The target was (R)-mandelonitrile lyase.

Target sequence: MWASNGDINASGGLVTFEPGARSAWHTHPYGQYLMVTSGVGLIQEWGKPIREIHPGDVVWCPPDVKHWHGASPATAMTHLAVTGTVDGKNAEWLEKVTDDQYNDR

Starting nanobody, numbered sequentially along the chain: EVQLVESGGGLVQAGGSLRLSCAASGFTGSFVFEGWYRQAPGKQRVVVASIFGRDSTIYSNSVKGRFTISRDNAKNTVYLQMNSLKPEDTAVYYCAKIPGVRGPSIVYVKLYWGQGTQVTVSS

Predicted complex (target, then binder):
Amino acid sequence: MWASNGDINASGGLVTFEPGARSAWHTHPYGQYLMVTSGVGLIQEWGKPIREIHPGDVVWCPPDVKHWHGASPATAMTHLAVTGTVDGKNAEWLEKVTDDQYNDR
Amino acid sequence: EVQLVESGGGLVQAGGSLRLSCAASGFTGSFVFEGWYRQAPGKQRVVVASIFGRDSTIYSNSVKGRFTISRDNAKNTVYLQMNSLKPEDTAVYYCAKIPGVRGPSIVYVKLYWGQGTQVTVSS
């Protein structure tokens, strides 16, 4: 594959989670903005309570902050992601979010 | 108090070009996100082009290859060059910016919005 040139920048895209679906725990070495467009999302920083995010909300995930995000149990959730990227890398994926973690209000 | 003022909108025939400008005042820091959104009648406001971080740019698929976002930090102004305009591009265009934030935690940030500038593309 013809590699990226190391000038990074952002990658962007719409991401949809089905009800109850969520990412693994992860970090973004260059940060990420999430801009919710529909549904009810959930986001949690490691060590902090889960928060809901709603259409029109903007969230900045700073570099190297461990977190996950996904949809609520009741609705799908769609967000625009704008993620800093270097050489095709924009995340470090860690462990799965367990059902107990996801359901810990 | 941050104020964003858009200019450069207007009426143009399909295939034409416009350049939008958004000047910011009342803010002494940097913006980590600067973008252009548009809202067609009866539709949601959606992002069409953005600059993230130092020089990262992202375009929606509907404008990729036709629109170019750029900025002039000395003038504290972000631009949207719109070429090959189509009637589907008709909308109110809004500038939006997010100030830089610091800290070890996730932040819920406030977008600053301009008042919008109308772009109308006639067939």

All structures and effects on binding described here were computed from a model's assessment of the interface, and none was measured.

The first mutant, I106Y in the binder's CDR3, gave a predicted loss. Isoleucine had nestled among target I43, E45, C61, V65 and H67, with a hydrogen bond from its backbone to E45. The tyrosine version could not be placed reliably on the target, so there were no new contacts to inspect, but the ring may have been too bulky for this site.

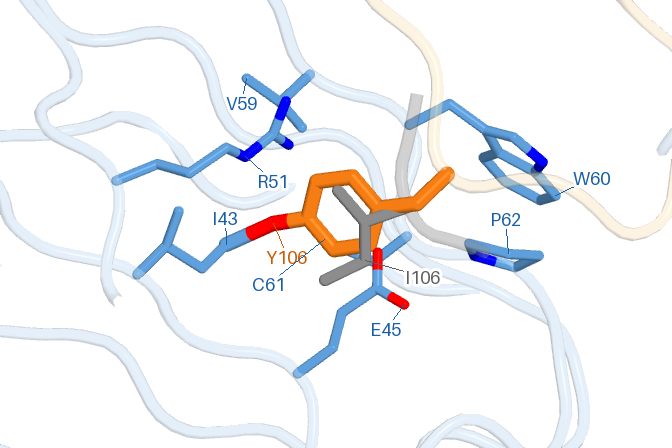
I106Y is shown with the old side chain in gray, the new one in orange and target residues, including I43, E45 and C61, in blue. Here and below, any dashes link polar atoms that lie close in one sampled model; some don't hold up in repeat predictions, and the text doesn't count them.

V32T, in CDR1, left the modelled interaction about as strong as before. Valine had rested against target Y33, and the similarly shaped threonine kept that contact while adding a hydrogen bond to it. The bond may only have repaid the cost of taking a hydroxyl out of water. Valine was retained.

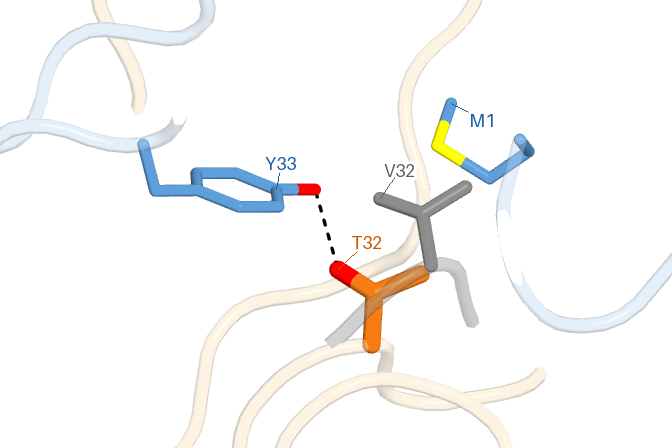
V32T is shown beside target M1 and Y33.

The CDR3 replacement G100P brought a predicted gain and entered the parent sequence. Glycine had made no consistent contact, and proline only grazed target A3 and Y33. Such light contact hardly explained the result, but proline restricts the backbone and may have helped hold the loop in a suitable shape.

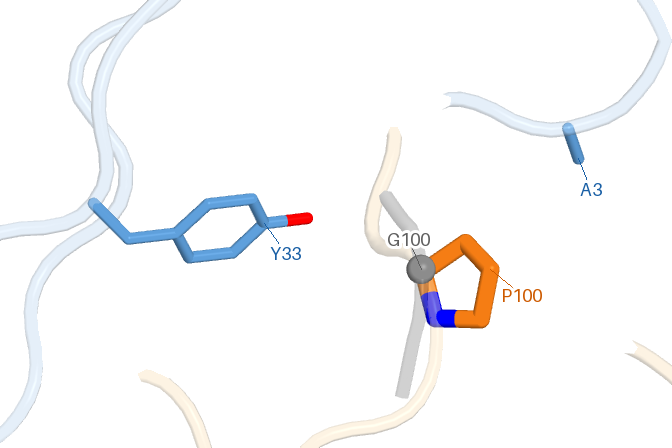
G100P is shown near target A3 and Y33, with the old binder laid onto the new pose.

Predicted binding was essentially unchanged by F33T in CDR1, which was not kept. Phenylalanine had lain against target M35 and L80, whereas threonine just reached V82. Binder Y37 and L111 took up contact with M35, perhaps compensating, while binder I98 lost it and binder S56 lost its hydrogen bond to the target A10 backbone.

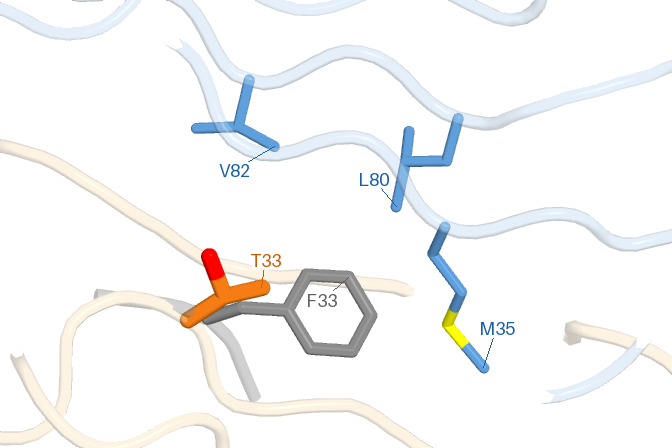
F33T is shown with target M35, L80 and V82.

R102W, in CDR3, also came out neutral in the prediction. Arginine had no regular partner, while tryptophan leaned on target M1. Contact with a probably mobile chain end seemed to be worth little, and arginine stayed.

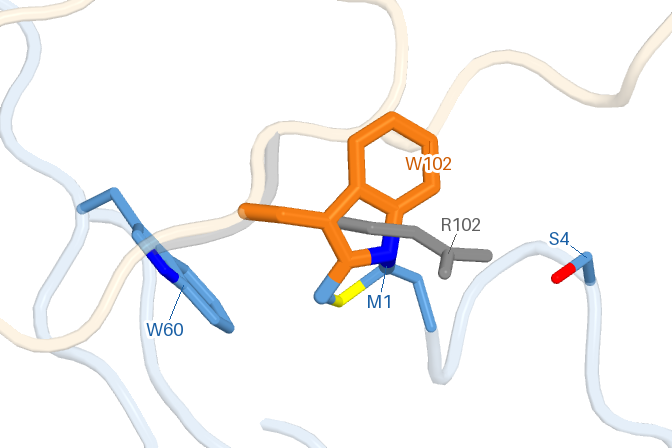
R102W is shown near target M1, S4 and W60.

With F33W, the modelled interaction got stronger, and this mutant became the parent sequence. Tryptophan kept phenylalanine's contact with target M35 but not with L80, and the hydrogen bond from binder S56 to target A10 disappeared. These changes did not explain the gain, although the broader ring may have covered the hydrophobic surface around M35 more fully.

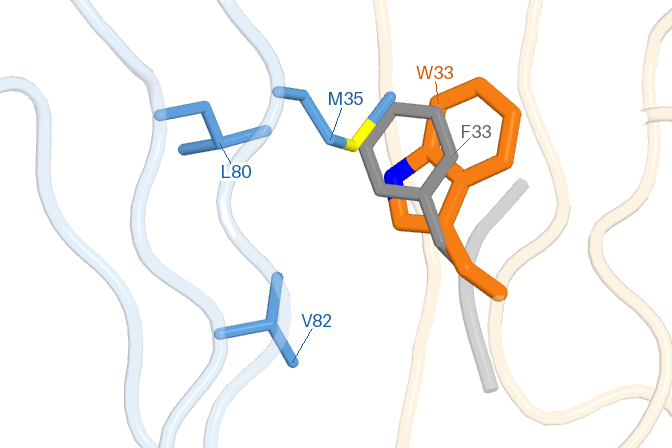
F33W is shown with target M35, L80 and V82.

A large predicted loss followed from I106E. In place of isoleucine's fit among target I43, E45, C61, V65 and H67, the model found no dependable arrangement. Glutamate would have brought a negative charge into a largely nonpolar site beside the acidic E45. Together with the tyrosine result, this suggested a preference for a hydrophobic side chain of moderate size.

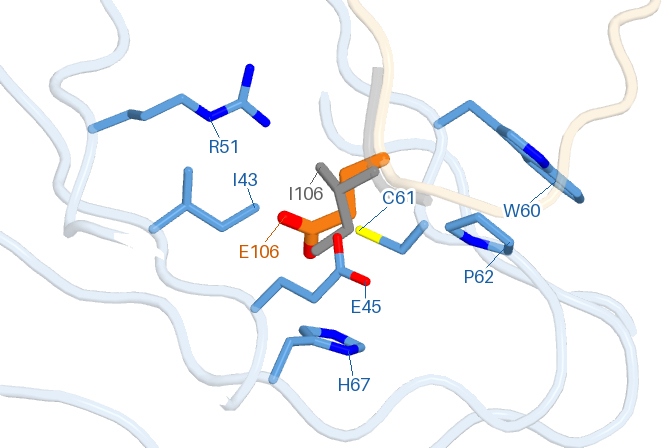
I106E is shown with target residues including I43, E45, C61 and H67.

V109A, in CDR3, produced a predicted gain and was carried forward. Valine had touched target Y33, V58, V59 and W60, whereas alanine kept only the main-chain hydrogen bond with V58. Elsewhere, binder W33 reached target V82, binder V47 met target T37, and the backbone of binder G103 bonded to target W60. Binder V101, S105 and I106 lost their respective contacts with target W60, K48 and I43. The smaller side chain may have let the nanobody settle more comfortably against the target strand.

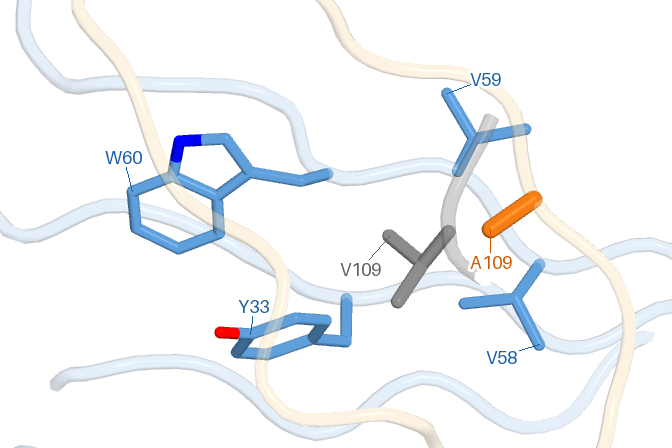
V109A is shown against target Y33, V58, V59 and W60.

The modelled interaction became much weaker with L111W in CDR3. Like leucine, tryptophan contacted target M35, G56 and V58 and kept the main-chain hydrogen bond with G56. Other contacts shifted, however: binder S105 and I106 regained target K48 and I43, while binder V47, I98 and G103 lost target T37, Y33 and W60, respectively. The large ring plausibly pushed the binder out of the seating it had adopted with A109.

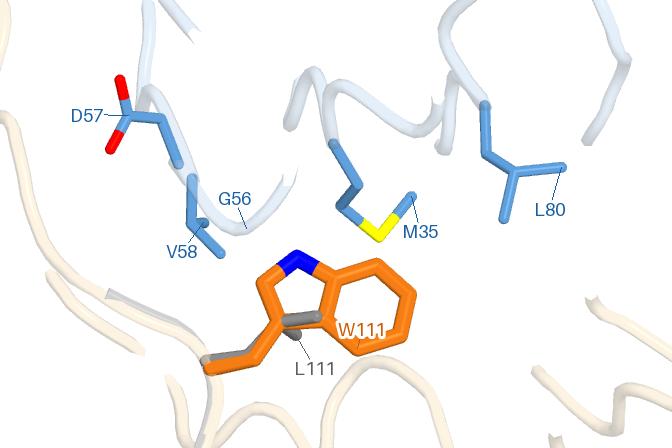
L111W is shown with target residues including M35, G56 and V58.

R102F made no appreciable difference to predicted binding and was set aside. In the current parent sequence, arginine skimmed target M1, W2, Y33 and W60, while phenylalanine settled against M1. As with tryptophan, an aromatic contact at the target's N terminus appeared to add little.

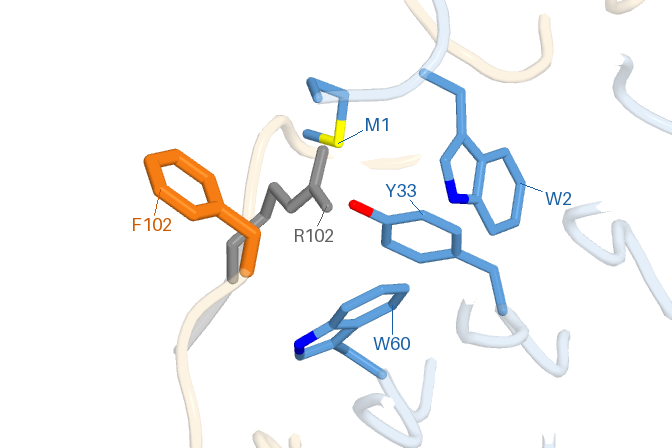
R102F is shown near target M1, W2, Y33 and W60.

The V32M mutant registered a predicted loss. Methionine preserved valine's contacts with target W2 and Y33 and extended to M1, so lost contact was not the explanation. Its longer, more flexible chain may have been costly to fix in a space that valine already filled adequately.

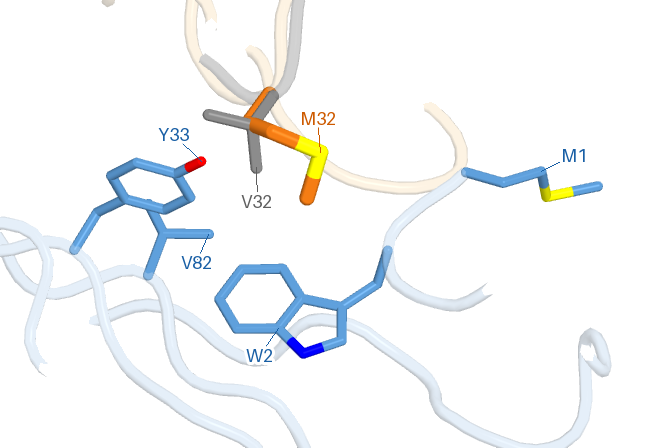
V32M is shown with target M1, W2, Y33 and V82.

With S105V in CDR3, the modelled interaction held steady, and serine was kept. Either side chain only brushed target W60 and P62. The position seemed too peripheral for a switch from polar to nonpolar to matter.

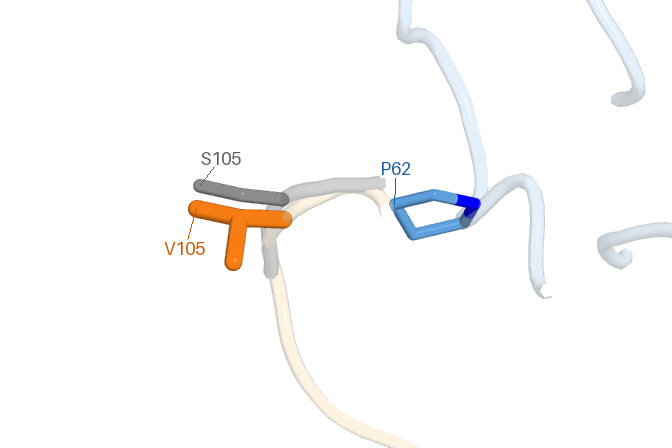
S105V is shown beside target P62.

F52L, in CDR2, caused a large predicted loss. Phenylalanine had spread across target S11, G12 and V82, but leucine reached only G12 and V82. Binder I58 also left target G13, although binder I106 picked up target H67. Glycine leaves a strand's backbone exposed, and a flat ring probably covered that surface better than a branched side chain could.

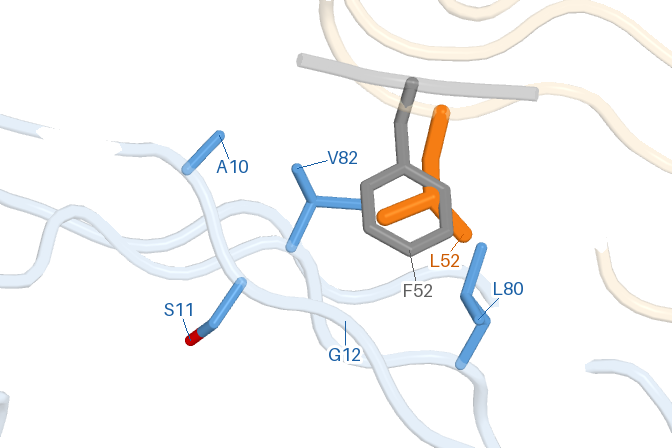
F52L is shown with target residues including S11, G12 and V82.

Also in CDR2, S56L weakened the modelled interaction. Serine had no lasting contact in the parent sequence, whereas leucine met target V82. Meanwhile, binder F52 moved from target S11 and G12 to W2 and Y33, and binder I98 lost target Y33. The new hydrophobic contact apparently came at the price of displacing a more useful one.

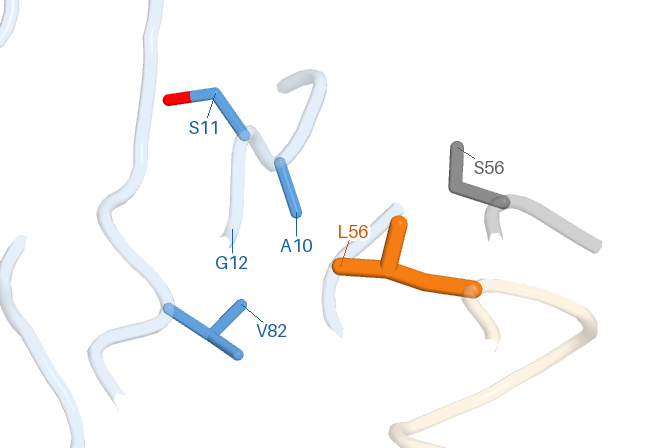
S56L is shown near target A10, S11, G12 and V82.

For G103Y in CDR3, the outcome was a predicted loss. The backbone hydrogen bond to target W60 survived, but the ring found no partner. Binder W33, I106 and Y108 lost target V82, P62 and I43, respectively, while binder R54 gained target N9 and binder V101 met target Y33. Glycine may have allowed a loop shape that tyrosine strained.

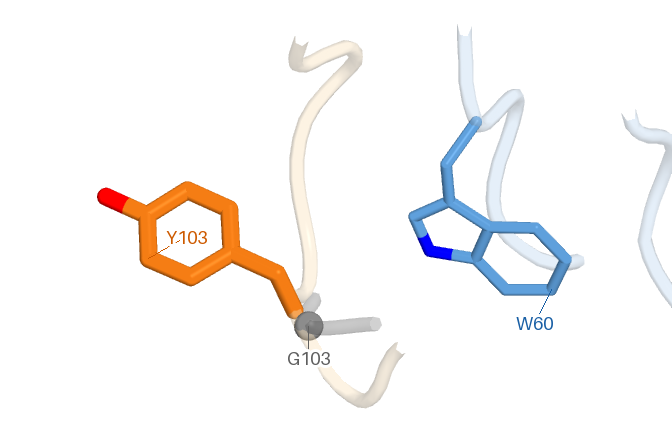
G103Y is shown beside target W60.

F52H made the modelled interaction weaker. Histidine stayed on target S11 and G12 and added a hydrogen bond to the G12 backbone, but gave up V82. Binder V47 and I58 also parted from target T37 and G13. The loss was milder than with leucine, which suggested that a flat ring did part of the job, though a smaller, polar one could not match phenylalanine.

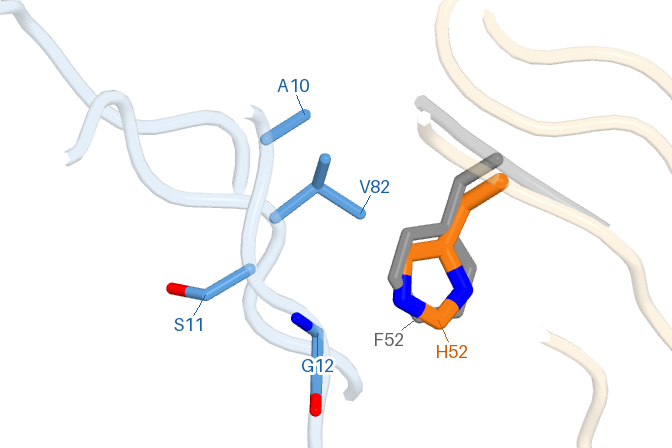
F52H is shown with target A10, S11, G12 and V82.

Predicted binding fell sharply with F52A. Alanine retained target V82 but left S11 and G12 uncovered. The change spread to CDR3, where binder S105 gained hydrogen bonds to target E45 and K48, while binder G103 lost its bond to target W60 and binder I106 lost target P62. Like leucine, alanine presumably lacked the flat surface this patch favored.

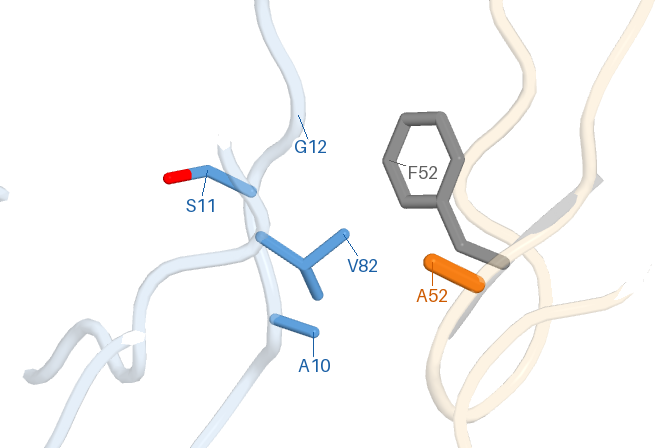
F52A is shown with target A10, S11, G12 and V82.

V32A led to a predicted loss. Alanine still touched target Y33 but no longer reached W2. Despite some new contacts from binder F52 and V101, binder W33, I98 and G103 lost target V82, Y33 and W60, respectively. With methionine also unfavorable and threonine neutral, the position appeared to suit a side chain of valine's size and shape.

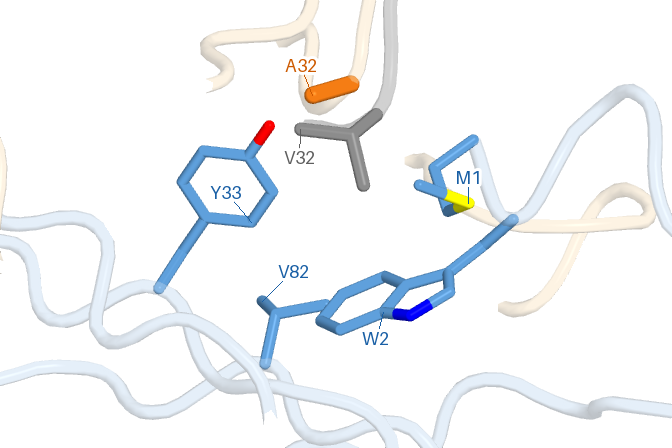
V32A is shown with target M1, W2, Y33 and V82.

The best design in the series was F33W+G100P+V109A, with a confidently modelled interface and a large predicted gain over the starting nanobody.

Final sequence: EVQLVESGGGLVQAGGSLRLSCAASGFTGSFVWEGWYRQAPGKQRVVVASIFGRDSTIYSNSVKGRFTISRDNAKNTVYLQMNSLKPEDTAVYYCAKIPPVRGPSIVYAKLYWGQGTQVTVSS

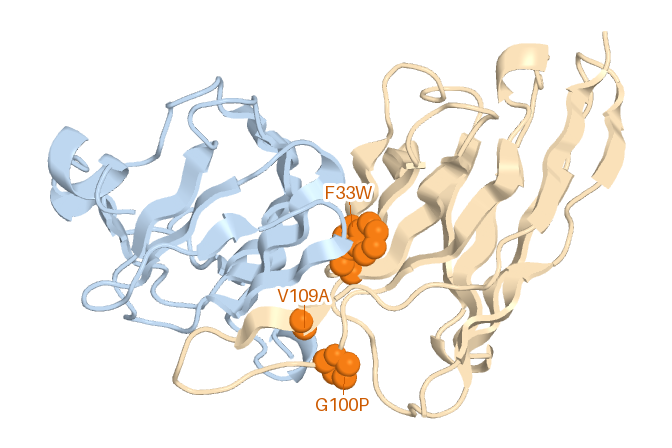
The final complex is shown with the target in pale blue, the binder in pale orange and the side chains of F33W+G100P+V109A as orange spheres.

Overall, the predictions favored a binder whose CDR3 ran along the target strand from G56 to W60, with binder V107, A109 and L111 making main-chain hydrogen bonds to target W60, V58 and G56. Along this stretch, the binder did best with a medium-sized hydrophobic isoleucine at 106, a small alanine at 109 and leucine at 111. Binder Y108 lay against target I43, R51, I53 and V59, and binder K110 formed a salt bridge with target D57, though neither position was varied. Earlier in the loop, proline was preferred at 100 and glycine at 103.

Outside CDR3, the predictions favored a compact branched residue at binder position 32 against target W2 and Y33, tryptophan at 33 over target M35, L80 and V82, and phenylalanine at 52 across target S11, G12 and V82. They argued against extra bulk at binder positions 32, 56, 103, 106 and 111, a negative charge at 106, and smaller side chains at 32 or 52. The hydrophobic replacements tried at the peripheral positions 102 and 105 offered no predicted benefit.